Designing a nanobody against a bacterial tRNA hydroxylase domain

The target was a bacterial protein containing a tRNA uridine(34) hydroxylase N-terminal domain, and the sequence used may represent only one domain of it.

Target sequence: MEKQYRVLLYYQYVPIEDPETFTAEHLAFCKELGLLGRILVSAEGLNGTVSGTIEQTDKYMQALKEDPRFASMPIKIDEADGHAFKKCTSVIGMN

Its site comprised helical residues from F22 to L33 and from K59 to E66, plus the loop residues D67, P68 and R69. The binder was a 112-residue nanobody, numbered sequentially rather than by an antibody scheme.

Starting sequence: EVQLVESGGGLVQAGGSLRLSCVASGISVLINRMAWYRQPPGNERDWVATIFAYRPTYADSVKGRFTVSRDNAKNTLYLQMNSLEPEDTATYYCWDDDNKIWGQGTLVTVSS

Predicted starting complex, target first:
């Protein structure tokens, strides 16, 4: 059966000016896009694990790649048959 | 059907400010790559600003004076224009790069 979802795992140590604003804007983008998972943001970097469809994860990775802070950040990609977080109550935007 | 409707244009004195709005339907201004362009009288359309995800970019001629923003609840893209100059006189257009769709435009006239 062809995989229709991905799980992305990534982190980068990089300065993030005004991490509260970044978190709010990044969360809004991820929620609207339809991603599920958890993204931790601090002044020292980004650490995330998210799942979504192929189309959703492609657009998300494009957004990360276009940000100079994350353009060279390695993203581990696992394929899946459905949302990896379907049974979890976790959502993007815990900070 | 995708529609983009600009508003907020008008006559303003040099040094003044104006905020343009682009109300979208059929798409999400938060997800799509959205842009503002402007067409001075008798000239081609020029790129003004783009916003994708959480990152705006600006043409050199407007950096520091113009700010693009969004209101997700209203599915609306904004262009805040400060320190306006007569050279900013143009019809301003909203552009959805994902679908290659233009709005109808809103005229901004900056008098000296």
């Amino acid at each position: 059966m062809e995989k229709q979802y991905r799980v992305l795992l990534y982190y980068q140590y990089v300065p993030i000016e005004d991490p509260e604003t970044f978190t709010a804007e990044h969360l809004a983008f991820c929620k609207e896009l339809g991603l599920l998972g958890r993204i931790l943001v601090s002044a020292e970097g980004l650490n995330g694990t998210v799942s979504g469809t192929i189309e959703q994860t492609d657009k998300y990775m494009q957004a990360l790649k276009e940000d100079p802070r994350f353009a060279s950040m390695p993203i581990k990609i696992d394929e899946a048959d459905g949302h990896a977080f379907k049974k979890c109550t976790s959502v993007i935007g815990m900070n | 059907e995708v529609q983009l409707v600009e508003s907020g244009g008008g006559l303003v004195q040099a040094g003044g400010s104006l905020r343009l709005s682009c109300v979208a339907s059929g798409i999400s201004v938060l997800i799509n790559r959205m842009a503002w362009y402007r067409q001075p009288p008798g000239n081609e359309r020029d790129w003004v600003a783009t916003i994708f995800a959480y990152r705006p970019t600006y043409a050199d001629s407007v950096k520091g004076r113009f700010t693009v923003s969004r209101d997700n609840a209203k599915n609306t893209l904004y262009l805040q224009m400060n320190s306006l100059e007569p050279e900013d006189t143009a019809t301003y257009y909203c552009w959805d790069d994902d679908n290659k769709i233009w709005g109808q435009g809103t005229l901004v006239t900056v008098s000296s």

All structures and outcomes here were computed, and none was measured experimentally.

In the starting model, the binder's CDR1 residues S28, L30 and I31 lay around target E32. In CDR2, F52 rested on target K59, Q62, A63 and E66, A53 touched F29, and Y54 and R55 reached D67. Binder R33 and D98 formed salt bridges with target E66 and K59, respectively. Each candidate mutated the binder and was compared with the best design so far.

K100D, in CDR3, was expected to hurt. Neither side chain touched the target consistently, although binder R55 lost its hydrogen bond to the backbone of target E66. Direct contacts did not explain the cost of this charge reversal.

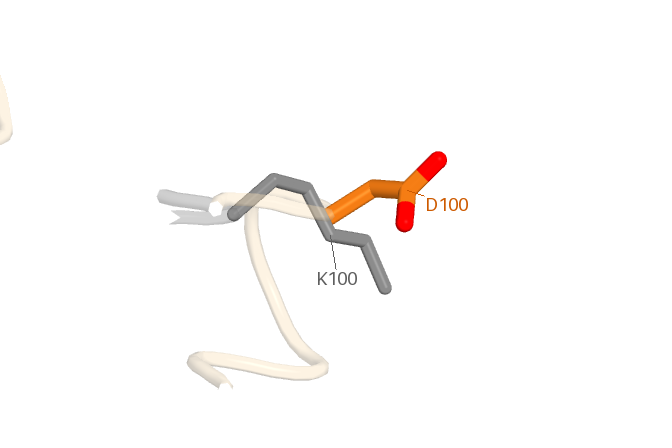
K100D, with no target residue near enough to draw; close-ups show old side chains in gray, new ones in orange and target residues in blue. Each close-up shows one of several predicted models, with close polar atoms joined by dashes; the text follows the consensus of the predictions, so the two can differ.

With D98E, also in CDR3, predicted affinity increased. Both acids formed a salt bridge with target K59, but glutamate's extra methylene may have let the charges meet more comfortably. The mutation was carried forward.

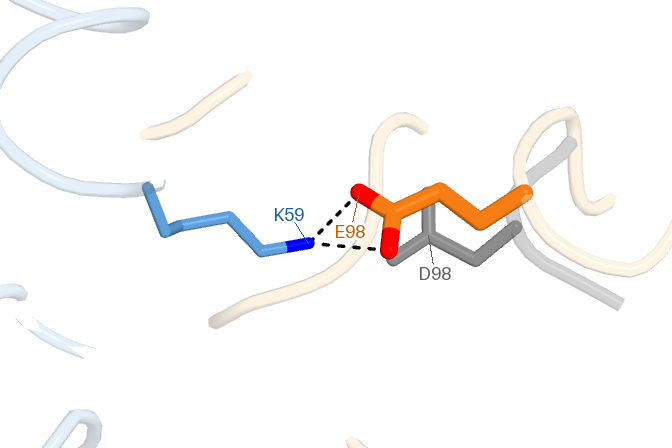
D98E beside target K59.

Y54F, in CDR2, was predicted to be tolerated, with no clear change. Tyrosine had touched target F22, E25, H26 and D67, hydrogen bonding to the last. Phenylalanine, lacking the hydroxyl, lay against H26, F29 and A63 instead. New nonpolar contact may have offset the lost bond, and the mutation was not kept.

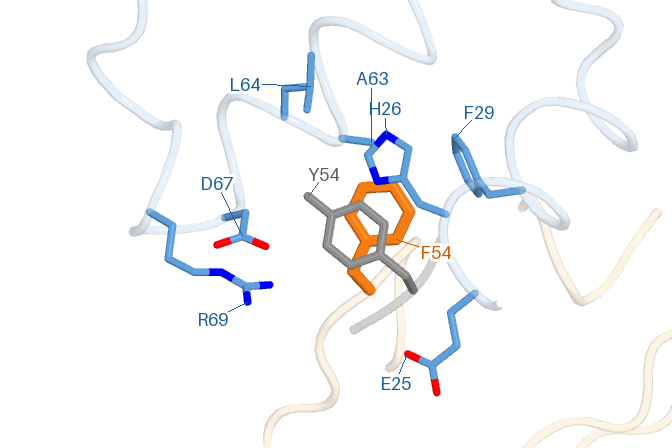
Y54F among target H26, F29, A63 and D67.

A53V, in CDR2, was predicted to be severely damaging. Valine retained alanine's contact with target F29 and added A63, but binder Y54 no longer nestled against target D67, and R55 lost its backbone hydrogen bond. The branched side chain probably crowded a tight space and displaced its neighbors.

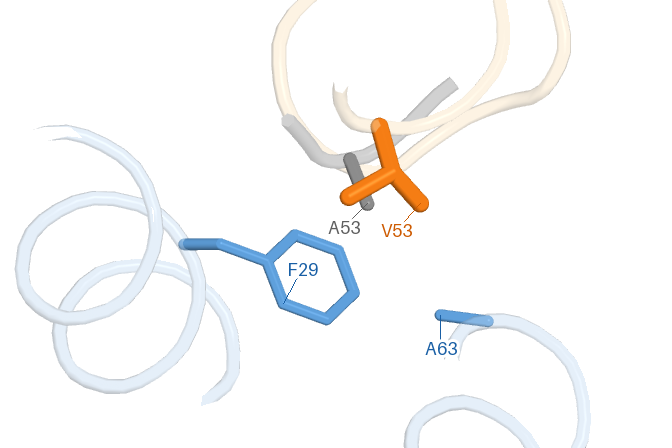
A53V with target F29 and A63.

A53I also underperformed badly in silico. Where alanine had fitted against target F29, isoleucine left the nanobody without a reliable placement, which again suggested too little room.

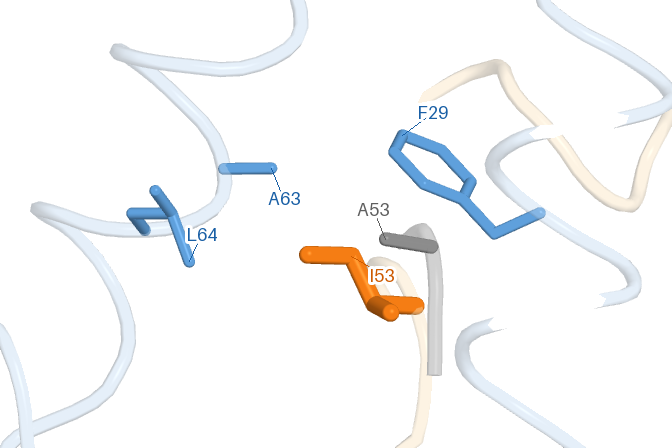
A53I with target F29, A63 and L64.

Y54R was predicted to destabilize the complex. Arginine touched target E25 and H26 and hydrogen bonded to H26, but gave up tyrosine's contacts with F22 and D67. Despite the nearby acids, a flexible positive side chain seemed a poor replacement for a ring.

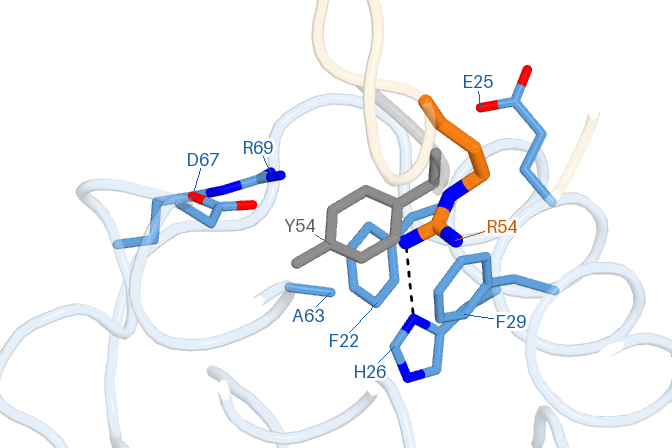
Y54R near target F22, E25, H26 and D67.

Predicted affinity fell sharply with F52A. The CDR2 phenylalanine had spread across target K59, Q62, A63 and E66, and without it the model found no convincing binding mode. Long polar side chains have hydrocarbon stems that a ring can cover, and a methyl group presumably covered too little.

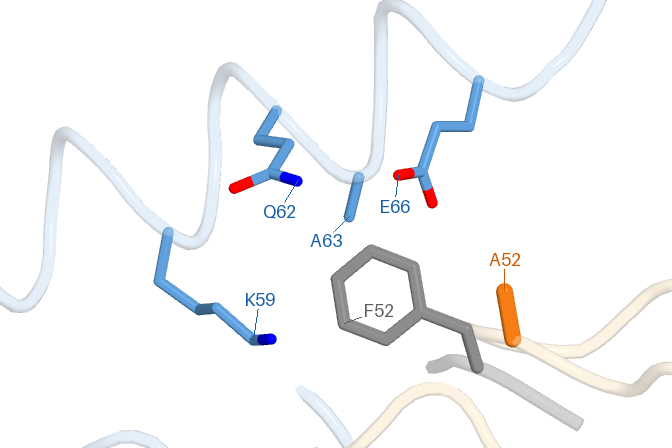
F52A opposite target K59, Q62, A63 and E66.

L30V+N32L+F52K+A53R, spanning CDR1 and CDR2, was expected to hurt greatly. Binder L30 had touched target A28, F29 and E32, while N32 only grazed K59. No dependable complex emerged. Losing the ring at 52 and enlarging 53 were both plausible causes, but this candidate could not separate them.

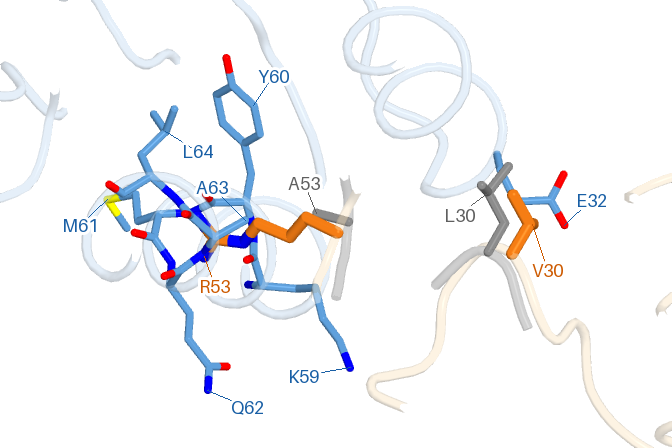
L30V and A53R laid onto the earlier pose, near target E32, K59, A63 and L64.

L30H+N32D+R33L+F52L underperformed in silico, and the nanobody docked differently. Binder H30 hydrogen bonded to target D78, binder L33 touched L40 instead of pairing with E66, and L52 met R38, L40 and N47. Binder D32 had no lasting partner. The mutations together apparently removed too much of what suited the original site.

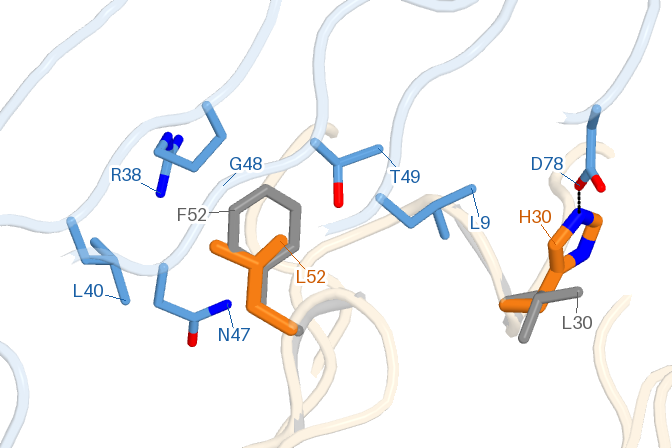
F52L and L30H near target R38, L40, N47 and D78, with the old binder laid onto the new pose.

E98S was predicted to destabilize the complex severely. Serine, short and neutral, only brushed target K59, so the salt bridge vanished, and binder Y54 also let go of target D67. A new hydrogen bond from binder N32 to K59 did not compensate, suggesting that this lysine needed a charged partner.

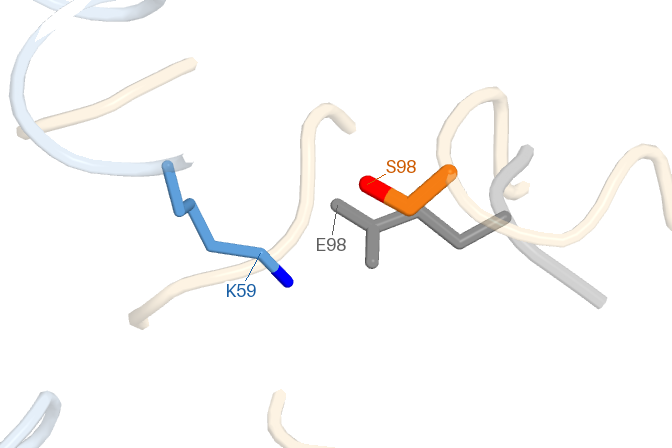
E98S beside target K59.

L30I, in CDR1, was predicted to be advantageous. Isoleucine kept leucine's contacts with target F29 and E32 but left A28. Binder S28 lost its hydrogen bond to E32, while framework R70 gained a salt bridge with target E25. Branching nearer the backbone may have seated the loop more favorably. The best design so far now carried L30I+D98E.

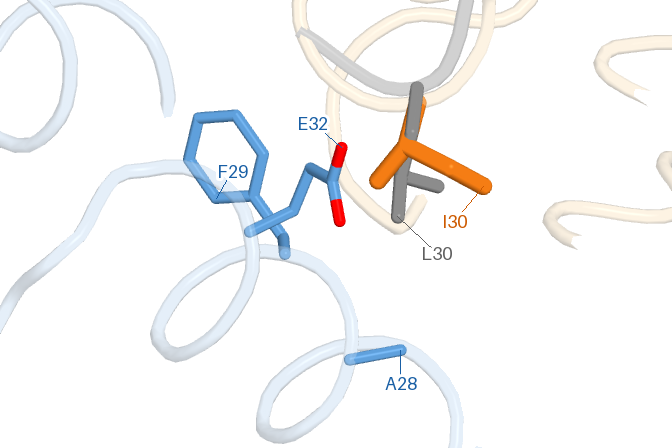
L30I with target A28, F29 and E32.

Y54F, tried on this new background, decreased predicted affinity. The ring kept target F22, H26 and L64 and gained F29 and A63, but lost E25 and D67. Binder R55 also lost its hold on target E66 and D67 and came near the similarly charged R69. That repulsion may explain why a previously neutral mutation now carried a cost.

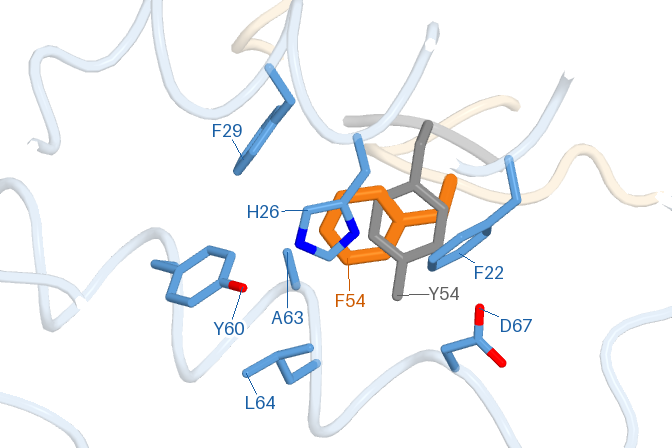
Y54F among target F22, H26, F29, A63, L64 and D67.

F52I was expected to hurt substantially. Of the target patch formed by K59, Q62, A63 and E66, isoleucine only skimmed E66. Hydrophobicity alone therefore seemed insufficient without the reach and flat face of phenylalanine.

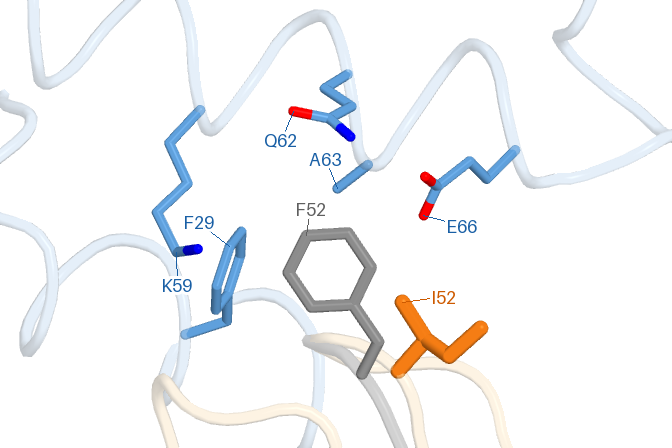
F52I opposite target K59, Q62, A63 and E66.

I30T+I31H+Y54N+E98Y, involving all three CDRs, was predicted to be highly damaging. It replaced the nonpolar residues lying on target F29, E32 and L33, the ring beside H26, and the acid paired with K59. The nanobody could not be placed reliably, and no single mutation could be blamed.

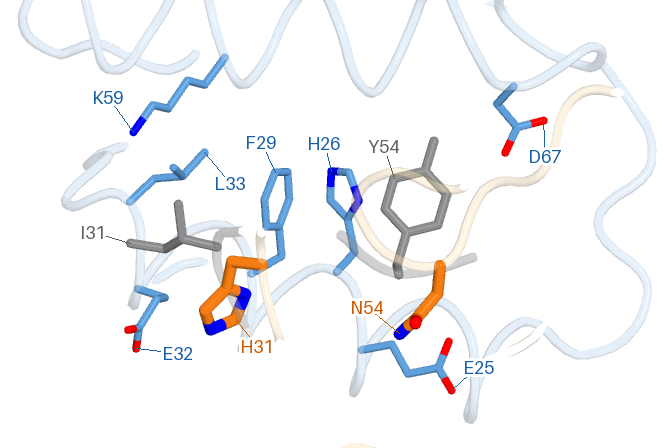
Y54N and I31H near target H26, F29, E32, L33, K59 and D67.

A53G left predicted affinity essentially unchanged. Glycine made only faint contact with target F29, while binder S28 regained its hydrogen bond to E32 and Y54 reached target F70. Alanine's methyl group thus appeared dispensable, though the mutation was not adopted here.

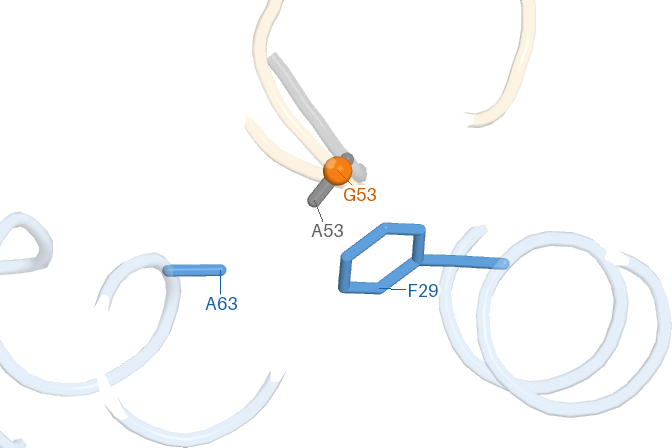
A53G with target F29 and A63.

S28P+A53G+Y54F+P56A, in CDR1 and CDR2, outperformed the best design so far in silico. Proline rested on target E32, which serine had hardly reached, and G53 lightly touched F29 and A63. Binder F54 gave up target F22, E25 and D67 and lay against H26, F29, Y60, A63 and L64, while binder I31 gained contact with F29 and a backbone hydrogen bond to K59. Position 56 had no steady partner before or after.

Neither A53G nor Y54F had helped alone. Glycine may have made room for the ring to settle, or proline may have stiffened CDR1, but the predicted gain could be credited only to the combination. All four mutations were carried forward.

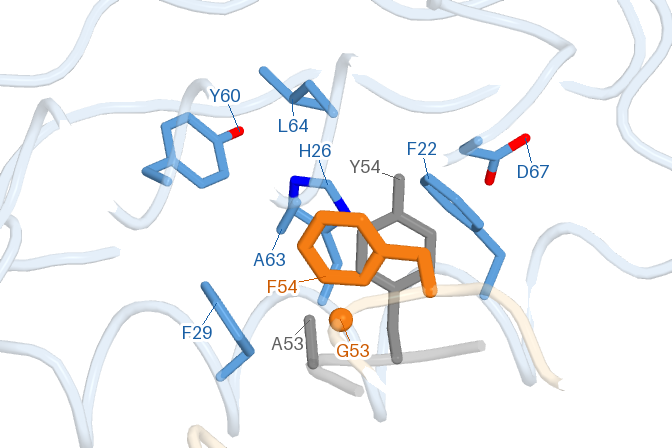
Y54F and A53G among target H26, F29, Y60, A63 and L64.

F54G caused a steep drop in predicted affinity. With no side chain to fill the space among target H26, F29, Y60, A63 and L64, no credible pose remained. The ring had probably served as an anchor.

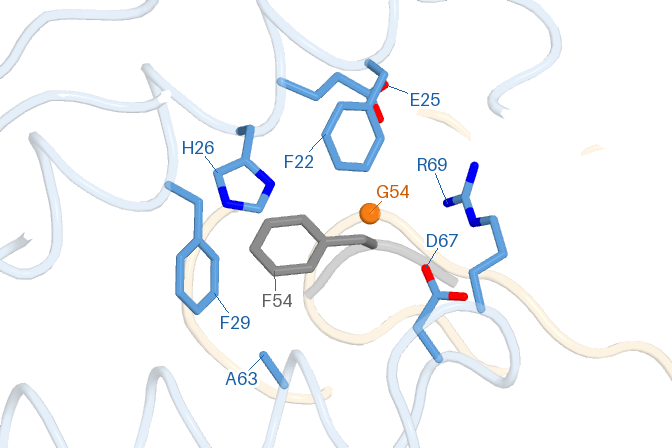
F54G laid onto the earlier pose, near target F22, H26, F29 and A63.

F54K was likewise predicted to destabilize the complex greatly, and its placement was uncertain. Lysine offered length, but its charge was presumably ill suited to the largely nonpolar pocket that phenylalanine had occupied.

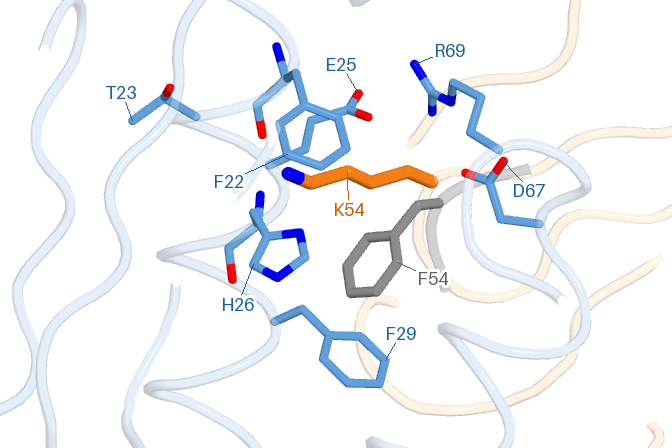
F54K laid onto the earlier pose, near target E25, H26, F29 and D67.

F54L was expected to hurt. Leucine retained target H26 and reached F22 and F70, but lost F29, Y60, A63 and L64. It suited nonpolar surroundings, yet apparently matched the pocket's shape less well than a ring, so F54 stayed.

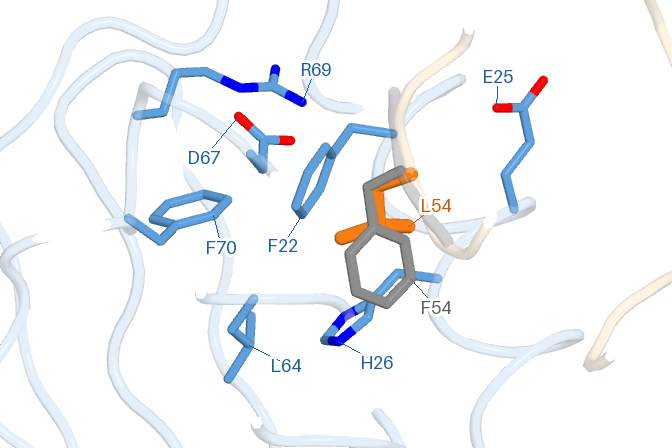
F54L among target F22, H26, L64 and F70.

The best design overall carried S28P+L30I+A53G+Y54F+P56A+D98E. It far outperformed the starting nanobody in silico, and its interface was modelled with confidence.

Final sequence: EVQLVESGGGLVQAGGSLRLSCVASGIPVIINRMAWYRQPPGNERDWVATIFGFRATYADSVKGRFTVSRDNAKNTLYLQMNSLEPEDTATYYCWDDENKIWGQGTLVTVSS

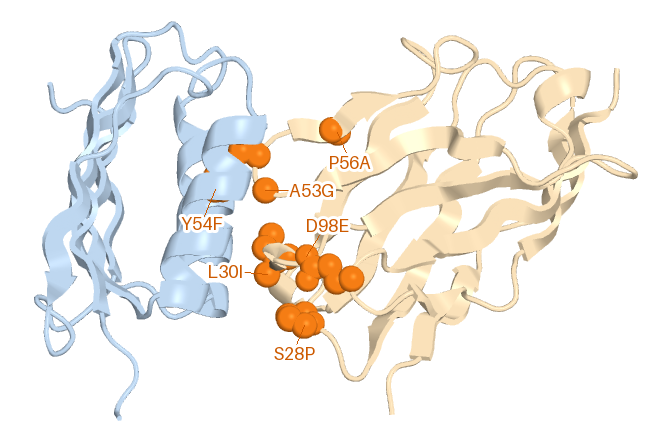
The final complex, with the target pale blue, the binder pale orange and side chains that differ from the start as orange spheres.

The predictions favored two aromatic anchors in the binder's CDR2, with a tiny residue between them. Position 52 called for phenylalanine across target K59, Q62, A63 and E66, and position 53 for alanine or glycine. At 54, tyrosine reached target D67, whereas phenylalanine sat among H26, F29, Y60, A63 and L64 and came out ahead only alongside other mutations. Target K59 was best met by an acid at 98, preferably glutamate.

In CDR1, the models preferred isoleucine to leucine at 30, against target F29 and E32. Binder P28 and I31 extended that nonpolar cover, while R33 and R55 engaged the side chain and backbone of target E66, though none of these four was tested alone. The predictions argued against bulk at 53, losing either ring, removing the charge at 98, and replacing lysine with aspartate at 100.